# Designing a nanobody against Immunity protein 70

The target was Immunity protein 70 from Microbacteriaceae, possibly a single domain of it.

Target sequence: MPSFRVGPISYTVGRADFLGSFFDTITVRLEDGSRGSRYPILASFYTAGELSSATAAIARDELRDVVDALSAFLPTDVVWDADDSTRRPPWGDEIAPSILTLADYHVTADGRRLHEVLDTALDASVRVQRPLRIA

Starting nanobody (VHH), numbered sequentially along the chain: QVQLVESGGGSVQAGGSLRLSCAASGYFDSIKVLAWFRQAPGKGDERVAVIYMSRGLTNYADSVKGRFTISQDNAKNTVYLQMNSLKPEDTALYYCASRDKDATYVDDVNWGQGTQVTVSS

Modelled complex:
């Protein structure tokens, strides 16, 4: 089960396909299918599995813009797999009514919005000057 | 804690129009997003429109695009749903829901009680 890690600090995420769906949704909905064309630092973080503390502040700015842009989409616009639009989420197609926009679709196992967890991990990376890793 | 109260529902002939209001009591400026839902008899909830309040960005379900418009009036602490070209299948309980700027958990949502819309042939 993936997590975000900054030194000894671990942040709960969820399944790998869940995390992939968040980044695939960015690629499809915000980048016209071309990963990293609008959010290169976030794309690099996902594909490399690591982000230096030096670039974490830039990643936070990208993430803020992602959240704002996704807040103008309905949650039914989520992308499960950018390479196969017929793939379905393993938890089913039902979307809880409390999920008002696409920005809030991805909820961690402990009930937090994934984008908030990522922002917290990025902030920690800046503050303690350690890389943020997907582990 | 913001409270949402809907009004403007009623009965109308097909092809007609109604304007729903979602009035917020207190803390209107704390709202990040507001959505209109509807629940038809025997069916699940459908999200029909959403507005990102600070940016005025809107989106709509395919079933209502071109017919419904969501808008805000900050002076009156109210979000509207203008419903034009109404069809019998638009008959439902319409309610609004909002999420505050500082909400942490997905279930931190404010719910209205709803207003009934009935569209007759």
């Amino acid at each position: 089960m993936p997590s975000f890690r900054v030194g000894p600090i671990s942040y709960t995420v969820g399944r790998a396909d869940f995390l992939g769906s968040f980044f695939d949704t960015i690629t499809v909905r915000l980048e016209d299918g071309s990963r990293g064309s609008r959010y290169p630092i976030l794309a690099s973080f996902y594909t490399a599995g690591e982000l230096s503390s030096a670039t974490a502040a830039i990643a936070r700015d990208e993430l803020r813009d992602v959240v704002d842009a996704l807040s103008a989409f309905l949650p039914t616009d989520v992308v499960w797999d950018a390479d196969d639009s017929t793939r379905r989420p393993p938890w089913g197609d039902e979307i809880a009514p409390s999920i008002l926009t696409l920005a809030d679709y991805h909820v961690t196992a402990d009930g937090r919005r994934l984008h908030e967890v990522l922002d917290t991990a990025l902030d920690a990376s800046v503050r303690v000057q350690r890389p943020l890793r997907i582990a | 804690q913001v409270q949402l109260v809907e009004s403007g529902g009623g009965s109308v002939q097909a092809g007609g129009s109604l304007r729903l209001s979602c009035a917020a009591s207190g803390y209107f400026d704390s709202i990040k997003v507001l959505a209109w839902f509807r629940q038809a008899p025997g069916k699940g909830d459908e999200r029909v429109a959403v507005i990102y309040m600070s940016r005025g960005l809107t989106n709509y379900a395919d079933s209502v695009k071109g017919r419904f418009t969501i808008s805000q009036d900050n002076a009156k602490n109210t979000v509207y749903l203008q419903m034009n070209s109404l069809k019998p299948e638009d008959t439902a309980l319409y309610y609004c829901a909002s999420r505050d700027k500082d909400a942490t958990y997905v279930d931190d949502v404010n719910w209205g009680q709803g207003t009934q819309v009935t569209v007759s042939s």

All structures were predicted, and every binding outcome was computed from them rather than measured.

## Round 1

In the A35G, R99Y, Y105D, D107S variant, the binder's predicted hold on the target was far weaker than that of the starting design, which remained the baseline. The binder's Arg99, in CDR3, had formed a salt bridge with target Asp104 and a hydrogen bond to the backbone of target Ser98, while its Tyr105 had rested against target Gly111 and Arg112. Its Ala35 and Asp107 had made only glancing contact. The variant could not be placed reliably. Losing the salt bridge was a plausible cause, though no substitution was isolated.

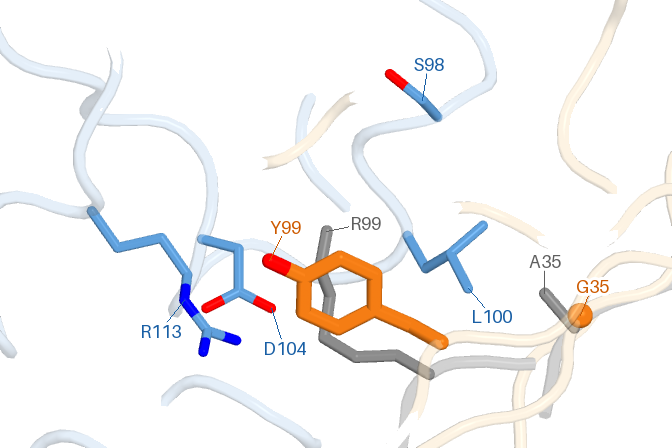
R99Y and A35G near target Ser98, Leu100, Asp104 and Arg113, with old side chains gray, new ones orange and target residues blue. These views use one predicted model apiece and draw its polar contacts as dashes; some don't hold up in repeat predictions, and the text doesn't count them.

## Round 2

For V33L, A97Y and Y105G, the predicted binding verdict was strongly unfavorable, and the baseline stood. The binder's Val33 (CDR1) and Ala97 (CDR3) had both lain against target Leu100, with Val33 also reaching Thr101. No dependable pose emerged. Larger side chains may have crowded this nonpolar contact, although the binder's Tyr105 ring was removed too.

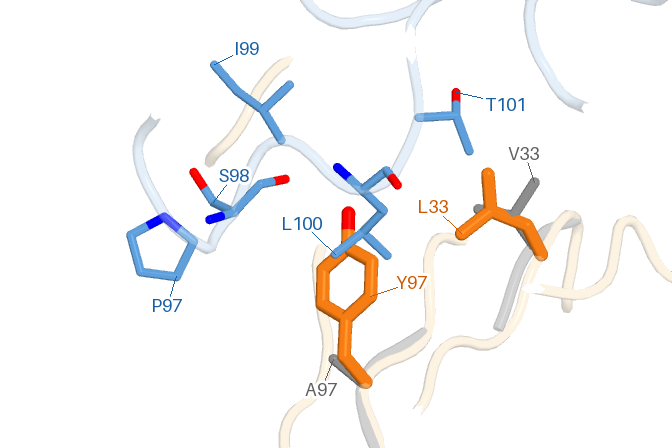
V33L and A97Y, laid onto the baseline pose, beside target Leu100 and Thr101.

## Round 3

When the binder took on A35G, S98D and V106S, its predicted engagement was severely impaired, so none was kept. The binder's Val106 had nestled against target Ile99 and Val107, with a backbone hydrogen bond to Gly111. Its Ala35 and Ser98 had only grazed target Leu100. The new pose was uncertain, but placing polar or charged groups near these hydrophobic residues may have been costly.

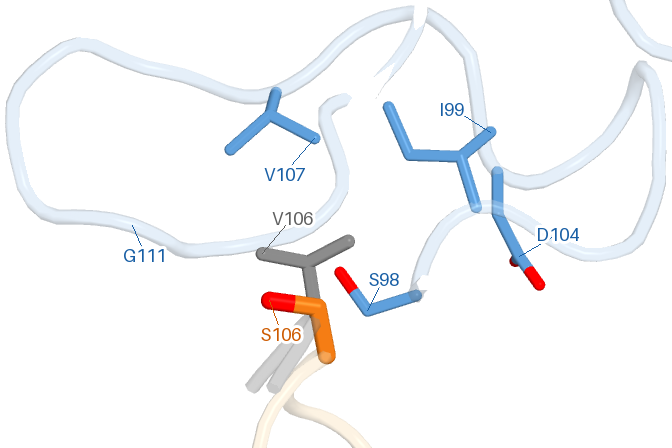
V106S, laid onto the baseline pose, near target Ile99, Val107 and Gly111.

## Round 4

Predicted binding after L57M and N59Y was much weaker, leaving the baseline in place. In CDR2, the binder's Leu57 had touched target Ala72, and its Asn59 had hydrogen-bonded to the Ala72 backbone while contacting Phe73. The variant found no convincing position. Tyrosine may have been too long to replace a compact amide at the target's backbone, though methionine could also have contributed.

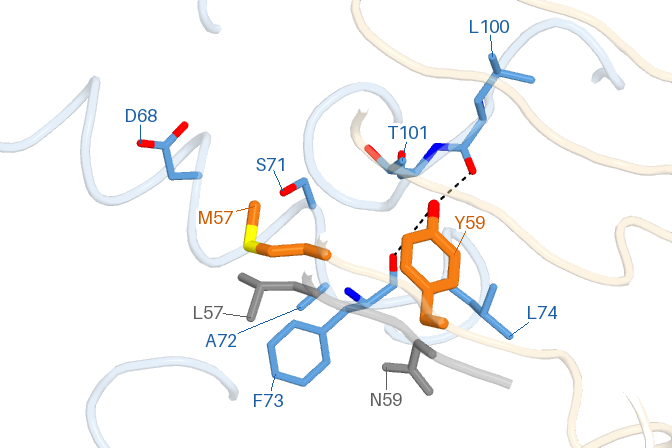
N59Y and L57M near target Ala72, Phe73 and Leu74.

## Round 5

With R55L and V106P, predicted binding stayed about level, and the baseline was retained. The binder's Leu55 (CDR2) lost the salt bridge arginine had made with target Asp68. Its Pro106, lacking a backbone NH, gave up valine's hydrogen bond to target Gly111 and its hydrophobic contacts. Binder Arg99 also lost its bond to target Ser98. These losses did not explain the neutral result, but suggested that those interactions were dispensable.

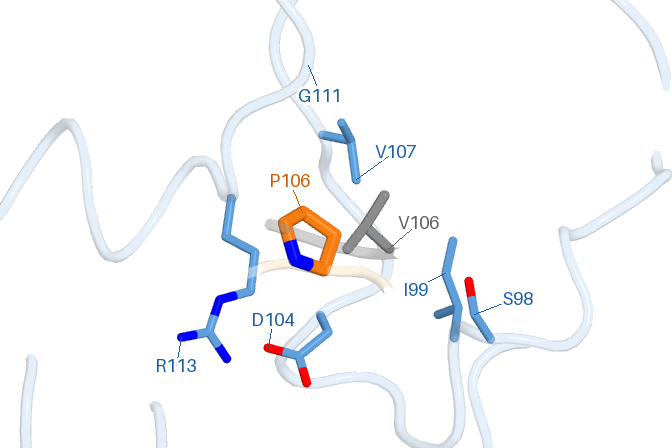
V106P near target Ser98, Ile99, Val107, Gly111 and Arg113.

## Round 6

In the Y52F, L57N, T58V, S98G variant, the predicted hold was weaker, and the baseline stayed. The binder's Tyr52 (CDR2) had hydrogen-bonded to target Asp68 and leaned on Asp68 and Ser71. Phenylalanine kept the bulk without the hydroxyl, perhaps a poor match for a carboxylate. Asparagine also replaced the nonpolar Leu57 facing target Ala72, while binder positions 58 and 98 had been peripheral. Without a trustworthy pose, the cause remained open.

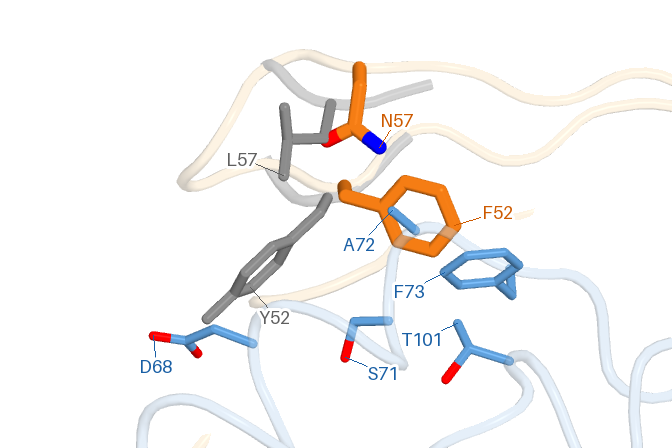
Y52F and L57N near target Asp68, Ser71 and Ala72.

## Round 7

Looking at T104V and D107P, the computed verdict was heavily unfavorable, and both were dropped. The binder's Thr104 had only brushed target Arg112, Arg113 and Glu116, and its Asp107 had skimmed target Ser98. Such light contacts did not explain why the pose became unreliable. Proline restricts the backbone and may have reshaped CDR3.

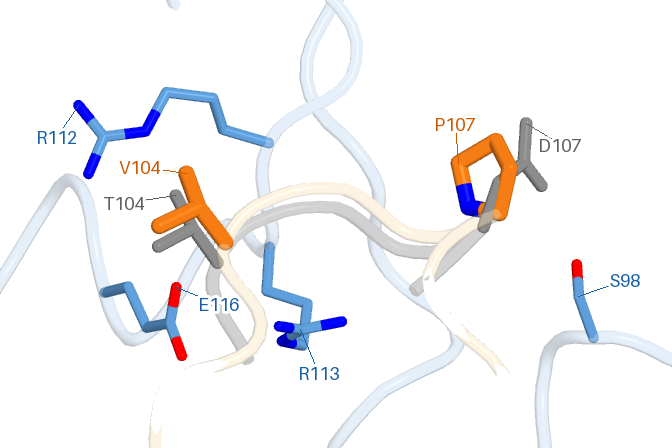
T104V and D107P near target Ser98, Arg112, Arg113 and Glu116.

## Round 8

Once the binder took on T58V and A103V, its predicted engagement was essentially preserved, and the baseline did not change. Its Val58 grazed target Ala72 as threonine had. In CDR3, Val103 kept alanine's hydrogen bond to target Arg113, which ran through the binder's backbone and needed no particular side chain. Binder Arg99 again lost its bond to target Ser98 without evident cost.

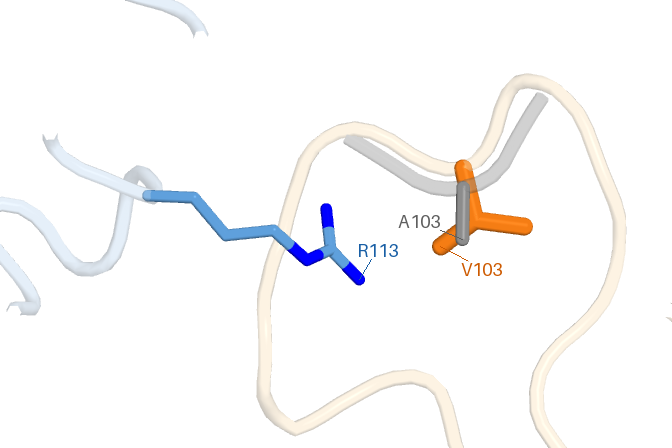
A103V beside target Arg113.

## Round 9

Predicted binding after K32Y, R55K and A103S was stronger, and this variant became the baseline. In CDR1, the binder's Lys32 had hardly reached target Val67 and Ser71, whereas Tyr32 hydrogen-bonded to Ser71. Its Lys55 preserved the salt bridge with target Asp68. Its Ser103 added a side-chain hydrogen bond to target Arg113, and neighboring binder Thr104 gained a backbone bond to the same residue. Both new hydroxyls had found partners and may have shared the credit.

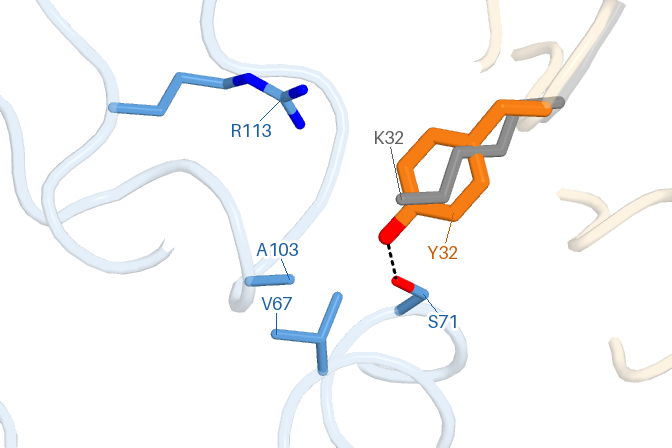
K32Y with target Val67, Ser71, Ala103 and Arg113.

## Round 10

With Y52G and T58S, predicted binding went up, and both were carried forward. The binder's Gly52 surrendered tyrosine's contacts with target Asp68, while Ser58 remained marginal. Nearby, binder Tyr32 moved its hydrogen bond from target Ser71 to Asp104, and binder Lys55 switched its salt bridge from Asp68 to Asp65. Removing the ring may have let these neighbors settle better. The Tyr52 hydrogen bond lost in round 6 was thus not essential, at least with Tyr32 present.

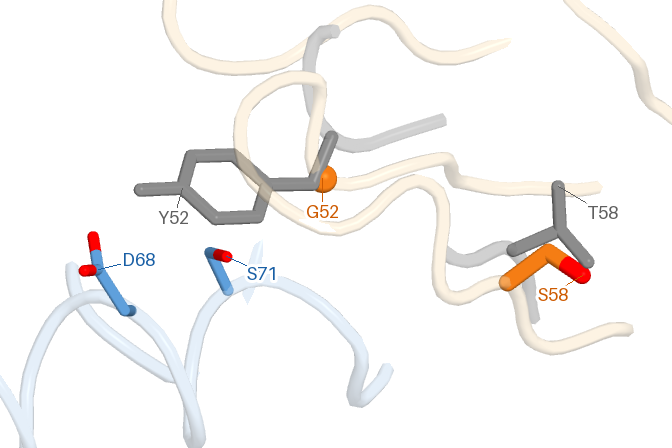
Y52G and T58S near target Asp68 and Ser71.

## Round 11

In the S103T, Y105S variant, the predicted hold was stronger, making it the baseline. The binder's Thr103 kept only the backbone bond to target Arg113, and its Ser105 lost tyrosine's contacts with Gly111 and Arg112. The gains lay in CDR2, where binder Val50 met target Phe73 and Asn59 gained hydrogen bonding to the target's Ala72 backbone. A small shift in seating may have outweighed the local losses. Removing Tyr105 was therefore unlikely to explain rounds 1 and 2 by itself.

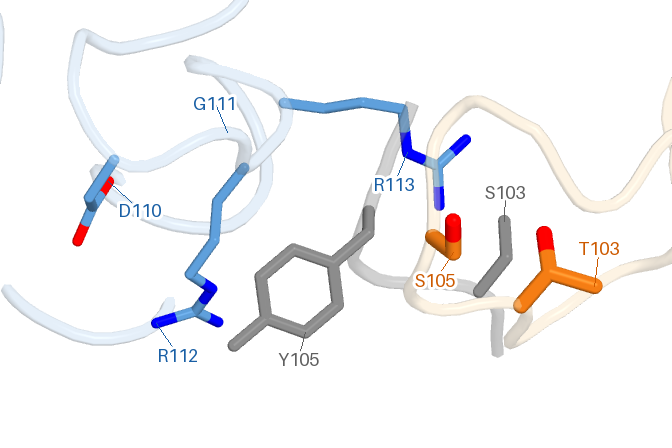
S103T and Y105S near target Gly111, Arg112 and Arg113.

## Round 12

For Y32A, S54K and T103S, the predicted verdict was strongly unfavorable, so the baseline held. The binder's Tyr32 had spanned target Val67, Ser71, Thr101 and Asp104, hydrogen-bonding to the last, and alanine reached none of them steadily. Binder Asn59 also lost some contact with target Ala72 and Phe73. The binder's Ser103 kept its backbone bond, and its Lys54 (CDR2) formed a salt bridge with target Asp68, apparently too little to offset the missing ring.

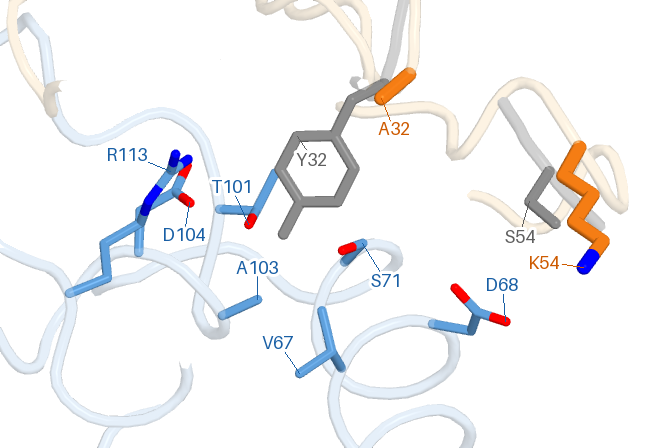
Y32A and S54K near target Val67, Asp68, Ser71, Thr101 and Asp104.

## Round 13

When the binder took on M53F, S54A, T103S and V109A, its predicted engagement was enhanced, giving a new baseline. Its Ala54 settled against target Asp68, and Ser103 regained the side-chain bond to target Arg113. In CDR3, Ala109 kept contact with target Ser98 but lost Leu100, while binder position 53 still made no steady contact. Binder Tyr32 left target Thr101 and Asp104 to hydrogen-bond with Asp68 and the Val67 backbone. A closer fit along this helix may have helped, though no substitution could be credited alone.

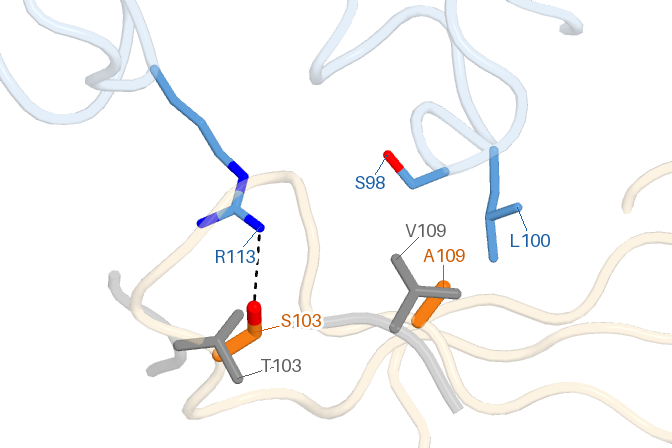
T103S and V109A near target Ser98, Leu100 and Arg113.

## Round 14

Predicted binding after Y32A, L57Y, N59G and A97L was far weaker, and the baseline was kept. The binder's Ala32 lost tyrosine's contacts with target Val67, Asp68 and Ser71, and its Gly59 lost asparagine's hydrogen bonds to Ala72. Its Tyr57 spread over target Asp68, Ala69 and Ala72, and its Leu97 reached Pro97 as well as Leu100. The added surface seemingly could not replace well-placed hydrogen bonds.

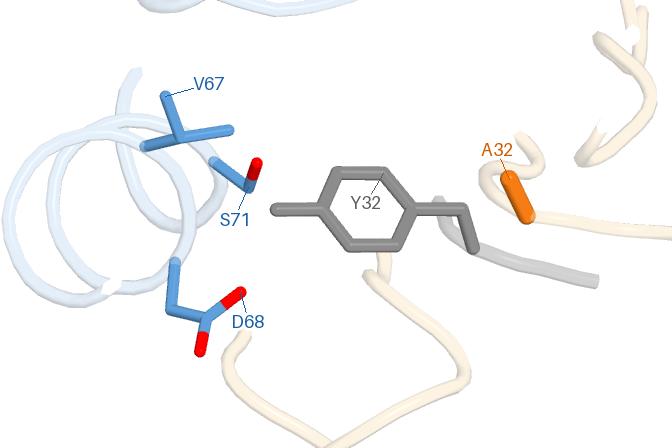
Y32A beside target Val67, Asp68 and Ser71.

## Round 15

With Y32L, L57S and R99M, predicted binding fell sharply, and the baseline remained. The binder's Leu32 had no hydroxyl to offer the target helix, and its Met99 had no charge to pair with target Asp104. Its Leu57 had by then only grazed target Ala72. No reliable pose was obtained, so these losses were only likely causes.

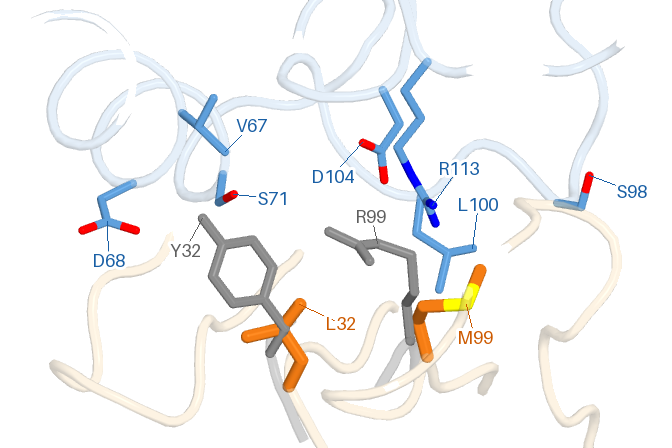
R99M and Y32L near target Val67, Asp68, Ser71, Asp104 and Arg113.

## What the target wants from a binder

The best design came from round 13 and was predicted to bind far better than the start, with a confidently modelled interface. It carried K32Y, Y52G, M53F, S54A, R55K, T58S, A103S, Y105S and V109A.

Final sequence: QVQLVESGGGSVQAGGSLRLSCAASGYFDSIYVLAWFRQAPGKGDERVAVIGFAKGLSNYADSVKGRFTISQDNAKNTVYLQMNSLKPEDTALYYCASRDKDSTSVDDANWGQGTQVTVSS

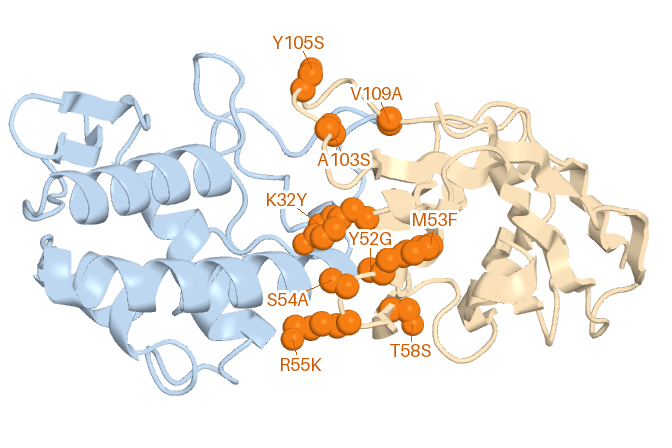
The final complex, with the target pale blue, the binder pale orange and side chains that differ from the start as orange spheres.

Along the target's Asp65 to Ala72 helix, the predictions favored tyrosine at binder position 32, supplying both a ring and a hydroxyl, and asparagine at 59 to bond with the Ala72 backbone. Small residues at 52 and 54 suited this surface. Lysine at 55 paired with target Asp65, although round 5 suggested that its charge was optional.

Around target Leu100, the favored designs kept compact nonpolar residues at binder positions 33 and 97. The binder's Arg99 paired with target Asp104 despite the nearby positive charge of Arg113, which was served by serine at binder position 103 and by the CDR3 backbone. Binder Arg47 bonded to the backbone of target Ile95, Ala96 and Ile99, while binder Phe37, Val50 and Trp111 covered target Leu100, Leu74 and Pro97 respectively. These four were never varied, so their importance was untested.

The predictions argued against replacing the binder's Tyr32, Asn59 or Arg99, or enlarging Val33 or Ala97. Variants altering its Ala35, Leu57 or Asp107 also fared poorly. Because substitutions always came in groups, these were patterns rather than isolated effects, but they favored modest side chains around a few well-matched polar anchors over added bulk.